Target, a GntR family transcriptional regulator from Alphaproteobacteria: MYAELADEIRRGIQDGTWKPGDLLPTELDLAAERGLSRSTVRAALTRLVDLGLIRRQQGVGTRVCAPRGDEGYDASIASMEELIHFGLATQRIVRGRSEEVVDEATARWLEIRPGTRWIRLETLRASLETGDPICRTEIFFDPHYGAALQGLEDHHGLITELLRNATGIEIDAVEQIIRPVILDEPSSEILCATPGQPALEIVRRYLSAGRTIYITVSKHPADRFDYRMTLRRQKQMS

Starting design, an 81-residue minibinder: MRWLFTVYQKSEDKNGDDLDIAVDVFKDGDDLVLLALLHNVDRDTYYTAGGRVPADLDDDIIFDAINLVIPFVIEKYEAAN

Predicted structure:
Amino acid sequence: MYAELADEIRRGIQDGTWKPGDLLPTELDLAAERGLSRSTVRAALTRLVDLGLIRRQQGVGTRVCAPRGDEGYDASIASMEELIHFGLATQRIVRGRSEEVVDEATARWLEIRPGTRWIRLETLRASLETGDPICRTEIFFDPHYGAALQGLEDHHGLITELLRNATGIEIDAVEQIIRPVILDEPSSEILCATPGQPALEIVRRYLSAGRTIYITVSKHPADRFDYRMTLRRQKQMS
Amino acid sequence: MRWLFTVYQKSEDKNGDDLDIAVDVFKDGDDLVLLALLHNVDRDTYYTAGGRVPADLDDDIIFDAINLVIPFVIEKYEAAN
Repeated sequence: MYAELADEIRRGIQDGTWKPGDLLPTELDLAAERGLSRSTVRAALTRLVDLGLIRRQQGVGTRVCAPRGDEGYDASIASMEELIHFGLATQRIVRGRSEEVVDEATARWLEIRPGTRWIRLETLRASLETGDPICRTEIFFDPHYGAALQGLEDHHGLITELLRNATGIEIDAVEQIIRPVILDEPSSEILCATPGQPALEIVRRYLSAGRTIYITVSKHPADRFDYRMTLRRQKQMS
Repeated sequence: MRWLFTVYQKSEDKNGDDLDIAVDVFKDGDDLVLLALLHNVDRDTYYTAGGRVPADLDDDIIFDAINLVIPFVIEKYEAAN
């Protein structure tokens, strides 16, 4: 209960509905507006105070603080710059498209209903300089929204925005699972990678109001996939 | 800034505590702002981290960036615990 209210207010702060310095509605107003007890609202606001997103001012009310996320080690900035550079040095290639009715094993793997029809796209990320493959991504797409796929090869940015622009459907949540796997034979052939090596499998389910619209499955062989994070102390010079 | 979606991931710390991680993704002009919140469900404590990337990166690279923010917030958590 209070976690849902806290998440709602947090998102409102982050998206600018509530700006730094704004007063939130009072505990009584929030309770009345949401049909919640005052203790539930107080618990939600206490969590937001602990996060540093709001502060109580005695005699004034509850104010929104400036967003955080710019403090920390240089390493996080350097890692983002390396990733942006990697993205500019590589390209996504759409290799194929098919339509299939998913069996029970696939349905369990992707957490969808067996016997449903999905568009399957095969994609590869490859070096612009050498053409070497880096990772493989399969996309399983609800055929009802398949019009969005016409623009995929030329699209810059989030596929969720392509989908929204083409169909009007809005993705509001992505559920992600990352797990270690043994690289399967088809993936090793496509990637020109050693069969049976370790890999990361990343499964993302893209949801609109709880309904799965599309799913991506990425395979990253261990010998080609590093998320490198460099931590450097910013104040070690004294 | 305009909220787009939230990426949800569950994890555990070294003591077996449940960690709920949410990364809010916002459009801010030509950029995306990535704001992670880690919640230790068992202790009811919170940690945050953020990042910023161009909005016109390929989709999979944007999600790689989201995945960098997640370990960073976990390392903030682990440094404090």

The binder's first strand pairs with the target strand spanning Asp172 to Gln176, while its helix lies across a largely hydrophobic surface that includes target Leu83, Leu158 and Tyr227. All structures and outcomes here come from computational prediction rather than experiment. Each variant is compared with the parent sequence, the best design up to that point.

The first change, F26Y, lies in the binder's second strand, where Phe26 rests against target Gln14. With F26Y in place, predicted binding stays level. Tyr26 adds a hydrogen bond to Gln14, and binder Glu75 settles against target Leu231. The new bond may merely replace one with water, and the parent sequence stands.

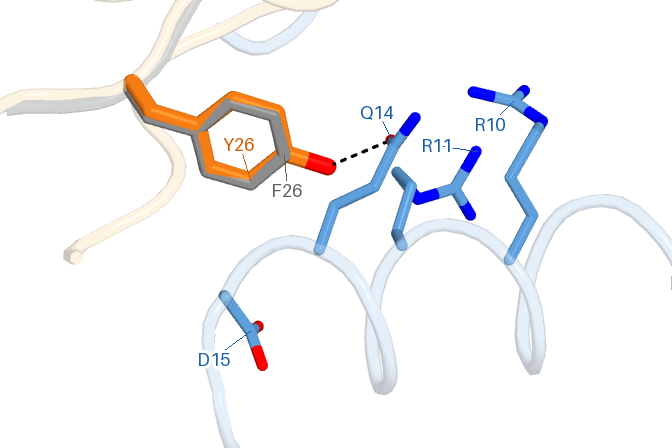
F26Y near target Gln14, with the old side chain gray, the new one orange and target residues blue. Only one of the repeated predictions is pictured each time, with dashes for its possible hydrogen bonds; a bond that most other predictions lack is treated as absent in the text.

The next variant combines D24G, D59Y and E75Q. Binder Asp24 has no steady target contact and Glu75 grazes Leu231, while Asp59, at the start of the helix, touches Leu158 and hydrogen-bonds to the backbones of Gly157 and Ile159. Under these changes, the modelled interface becomes much weaker. The pose shifts, and Tyr59 lies against target Arg92 and Ile159 without the Ile159 hydrogen bond. That loss is a plausible cause, though not isolated.

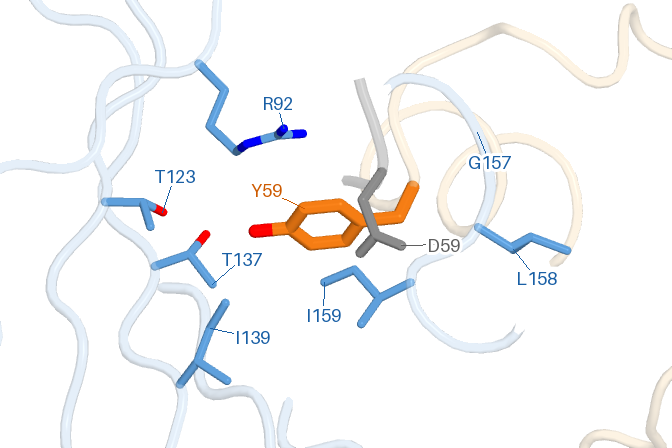
D59Y with target Arg92 and Gly157 to Ile159.

F5K replaces a first-strand phenylalanine nestled among target Leu158, Thr160, Asp172 and Val174. In this variant, the predicted interaction is greatly weakened. The complex cannot be modelled with confidence, probably because a charged lysine is a poor substitute for a ring covering nonpolar surface.

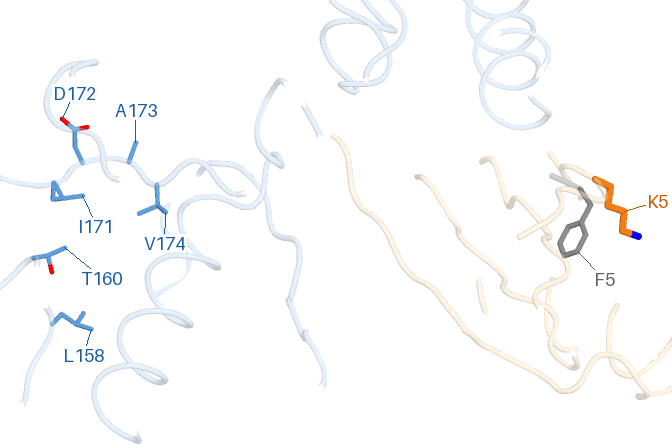
F5K with target Leu158, Thr160, Asp172 and Val174.

S11A alters binder Ser11, further along that strand and without steady target contact. Against the parent sequence, S11A likely wins on predicted binding and is carried forward. Ala11 makes no steady contact either, so the interface offers no explanation.

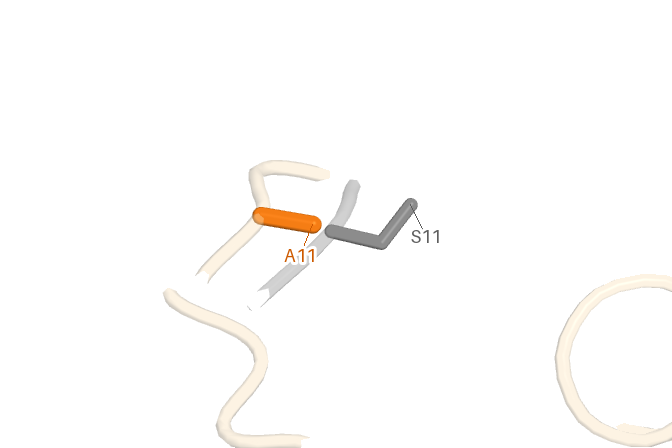
S11A, with no target residue close enough to draw.

R2Q, L32D and A49V come together. Binder Arg2 forms a salt bridge with target Glu161 but sits near the like-charged Arg164, Leu32 contacts Leu158, and Ala49 brushes Tyr73. With these changes in place, computed binding falls. The pose moves, Gln2 and Asp32 lack steady contacts, and Val49 skims target Gly72. Binder Lys27 now pairs with Glu161, so the lost hydrophobic contact at position 32 may matter more, though the effects cannot be separated.

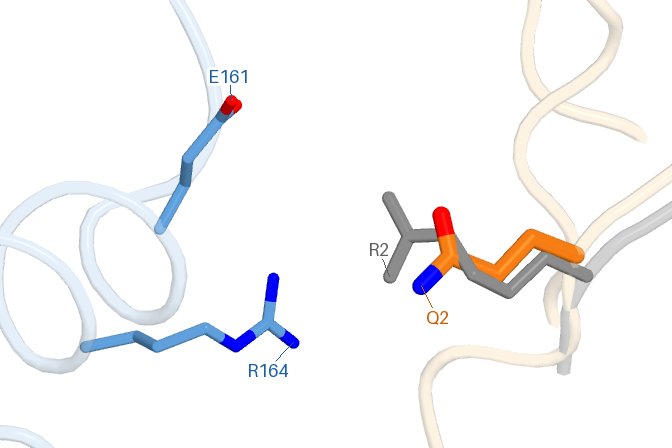
R2Q with target Glu161 and Arg164.

Another variant carries Y8L, L34Y and F72A. Binder Tyr8 lies against Ala173 within the strand pairing, Leu34 grazes Met80, and Phe72 contacts target Ala75 and Ser76. Under these changes, the predicted interface becomes stronger, and all three join the parent sequence. Leu8 keeps the backbone bonds to Val174 and Gln176 and meets Glu175, Tyr34 still grazes Met80, and Ala72 touches target Asp74. Removing two rings may let the binder reseat, since the pose shifts and sheds some hydrophobic contacts, but no single change can be credited.

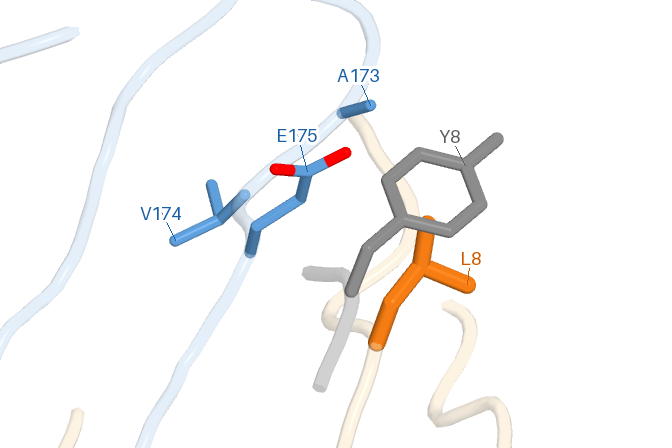
Y8L with target Ala173, Val174 and Glu175.

Q9D replaces binder Gln9, which hydrogen-bonds to target Gln176. In the Q9D variant, the computed interaction is sharply weakened. No reliable pose emerges. Aspartate is shorter, charged and unable to donate a side-chain hydrogen bond, any of which could disrupt this pairing.

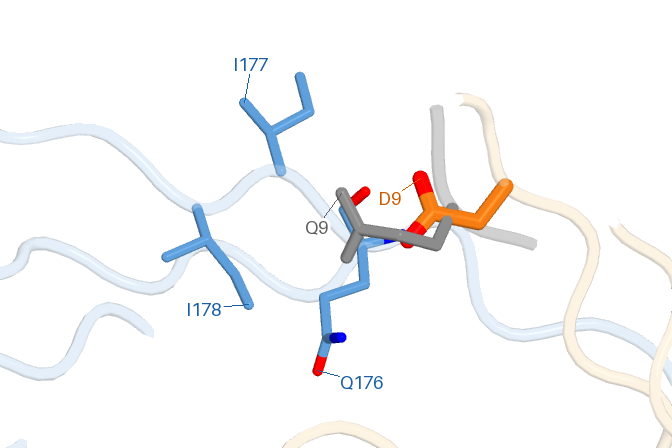
Q9D laid onto the earlier design's pose, with target Gln176 to Ile178.

V69L enlarges a helix residue that only brushes target Ala75. Against the parent sequence, it likely loses on predicted binding. Leu69 skims target Gly72 in a shifted pose, which gains contacts with Pro67 but parts binder Leu8 from Glu175 and Val53 from Met80. The extra bulk may alter how the helix sits.

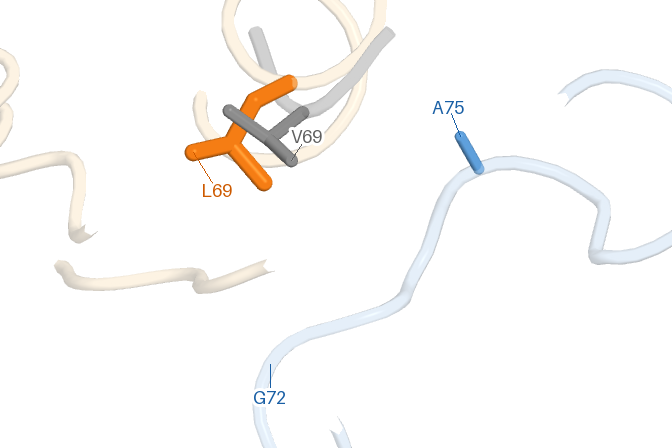
V69L with target Gly72 and Ala75.

L8F, G50E and D59S are combined next. Binder Leu8 pairs with the target strand, Gly50 lies lightly against Tyr73 and Asp74, and Asp59 bonds to the Gly157 and Ile159 backbones. With these changes in place, expected binding falls steeply. No pose is dependable enough to assign a cause. Glu50 could repel target Asp74, and both variants lacking Asp59 fare badly, though each carries other changes.

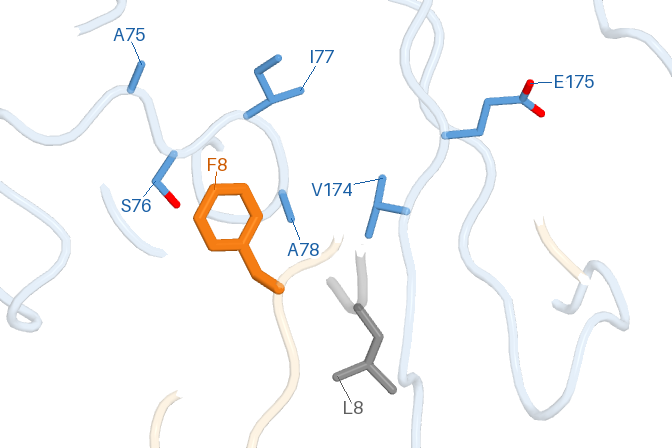
L8F with target Ala75 to Ala78, Val174 and Glu175.

P71A replaces a proline in the binder's helix that has no steady target contact. Under P71A, the modelled interface becomes stronger, and the change is kept. Ala71 meets target Gln234, binder Gly50 and Asp64 gain hydrogen bonds to Asp74 and Tyr227 respectively, and Ile61 regains Leu83, although Val53 leaves Met80. Alanine restores the backbone NH that proline lacks, probably allowing a more regular helix.

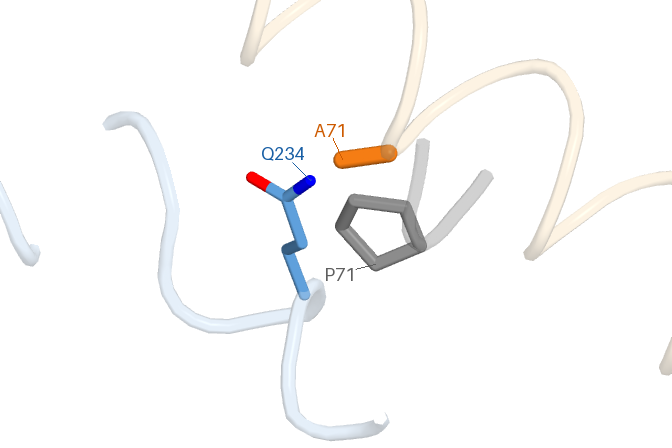
P71A with target Gln234.

Y34E alters a third-strand residue in marginal contact with target Met80. In this variant, the predicted interaction is preserved, and the parent sequence stays. Glu34 is just as marginal, while binder Leu35 reaches target Gln14. Position 34 appears too peripheral for its chemistry to matter much.

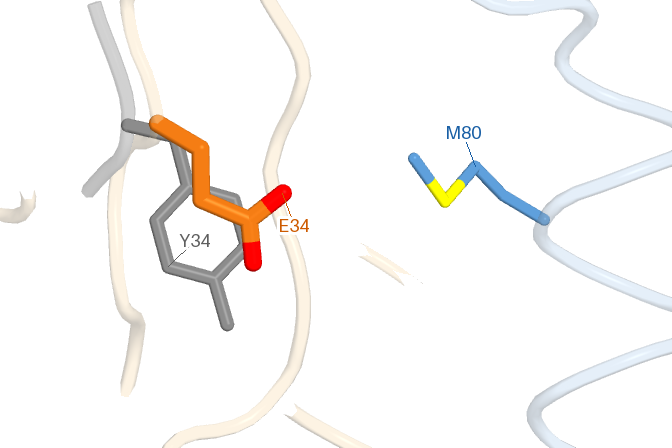
Y34E with target Met80.

L37G, I61F and A72V form the next variant. Binder Leu37 has no steady target contact, Ile61 sits among Leu83, Phe86, Gly87 and Arg125, and Ala72 touches target Ala75. Against the parent sequence, the combination likely loses on computed binding. In a shifted pose, Phe61 loses Leu83 and Val72 meets Leu231 instead. The ring may fit less well than isoleucine, or Gly37 may loosen the binder's sheet.

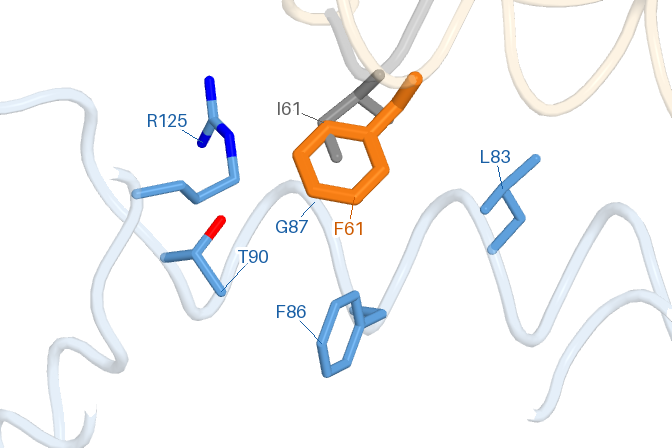
I61F with target Leu83, Phe86, Gly87 and Arg125.

A55L falls in the loop before the helix, where binder Ala55 grazes Gly157 and Leu158. With A55L in place, predicted binding drops. The pose shifts, leaving Leu55 only brushing Gly157 and bringing binder Phe26 against Gln14. The larger side chain finds no pocket and may disturb the loop.

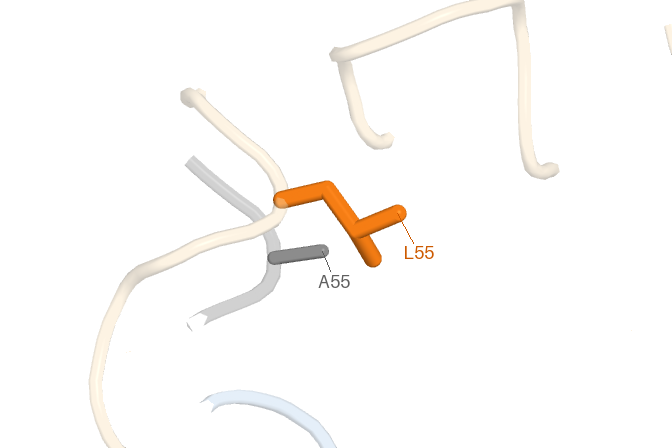
A55L, with no target residue close enough to draw.

F63Y adds a hydroxyl to a helix residue surrounded by target Leu158, Val174, Arg204 and Tyr206. Under F63Y, the computed interface becomes much weaker. Tyr63 keeps the same neighbours, and binder Val53 and Leu68 even gain contacts, so lost packing does not explain the result. The hydroxyl may be buried without a hydrogen-bond partner.

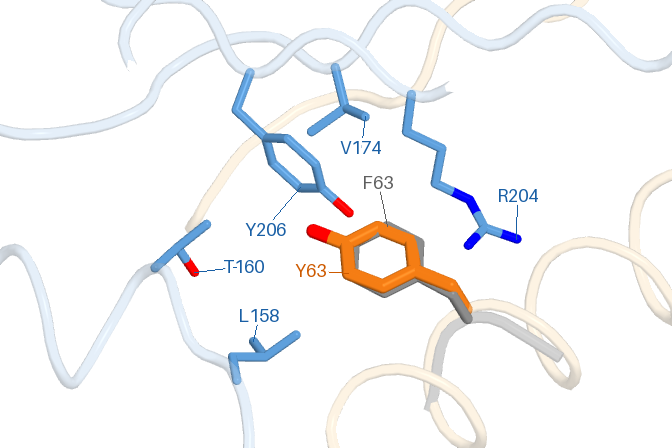
F63Y with target Leu158, Val174, Arg204 and Tyr206.

M1D changes the binder's first residue, which lightly touches target Gln14. In the M1D variant, the predicted interaction is preserved, and the change is not adopted. Asp1 forms a salt bridge with target Arg68, but such a pair at a presumably mobile terminus may contribute little.

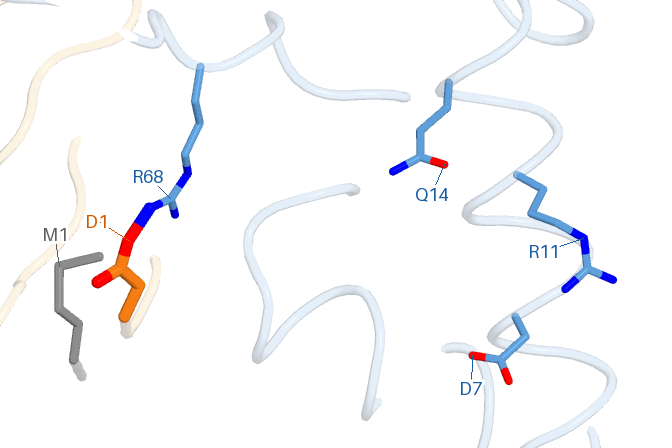
M1D with target Gln14 and Arg68.

The best design overall carries Y8L, S11A, L34Y, P71A and F72A, and its predicted binding is far better than that of the starting design, with a confidently modelled interface.

Final design: MRWLFTVLQKAEDKNGDDLDIAVDVFKDGDDLVYLALLHNVDRDTYYTAGGRVPADLDDDIIFDAINLVIAAVIEKYEAAN

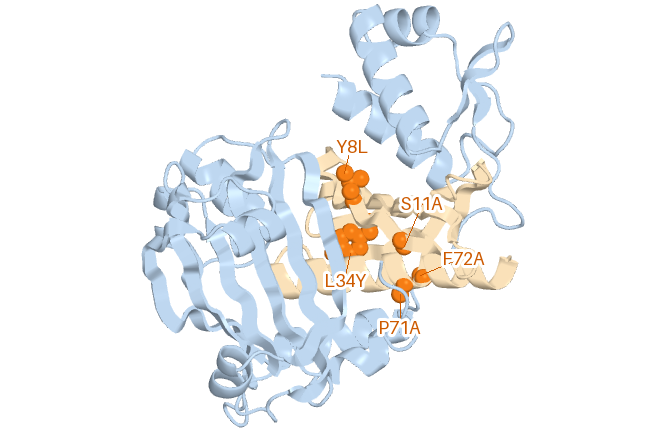
The final complex, with the target pale blue, the binder pale orange and side chains that differ from the start as orange spheres.

The predictions favor a binder that pairs with target Asp172 to Gln176 through the backbone of positions 6 and 8, with Gln9 bonding to Gln176. Phenylalanines at binder positions 5 and 63 cover the patch around target Leu158 and Val174, while the aliphatic Ile61 and Leu68 meet Leu83. Binder Asp58 and Asp60 pair with target Arg125, and Asp59 bonds to the backbone of Gly157 and Ile159. The evidence for keeping Leu32, Asp59 and Ile61, and for the small Ala72, comes only from combined changes, whereas alanine at 11 and 71 is favored individually. The predictions disfavor lysine at 5, aspartate at 9, a hydroxyl on the ring at 63 and added bulk at 55 or 69, and show no clear benefit from the polar changes tried at peripheral positions 1, 26 and 34.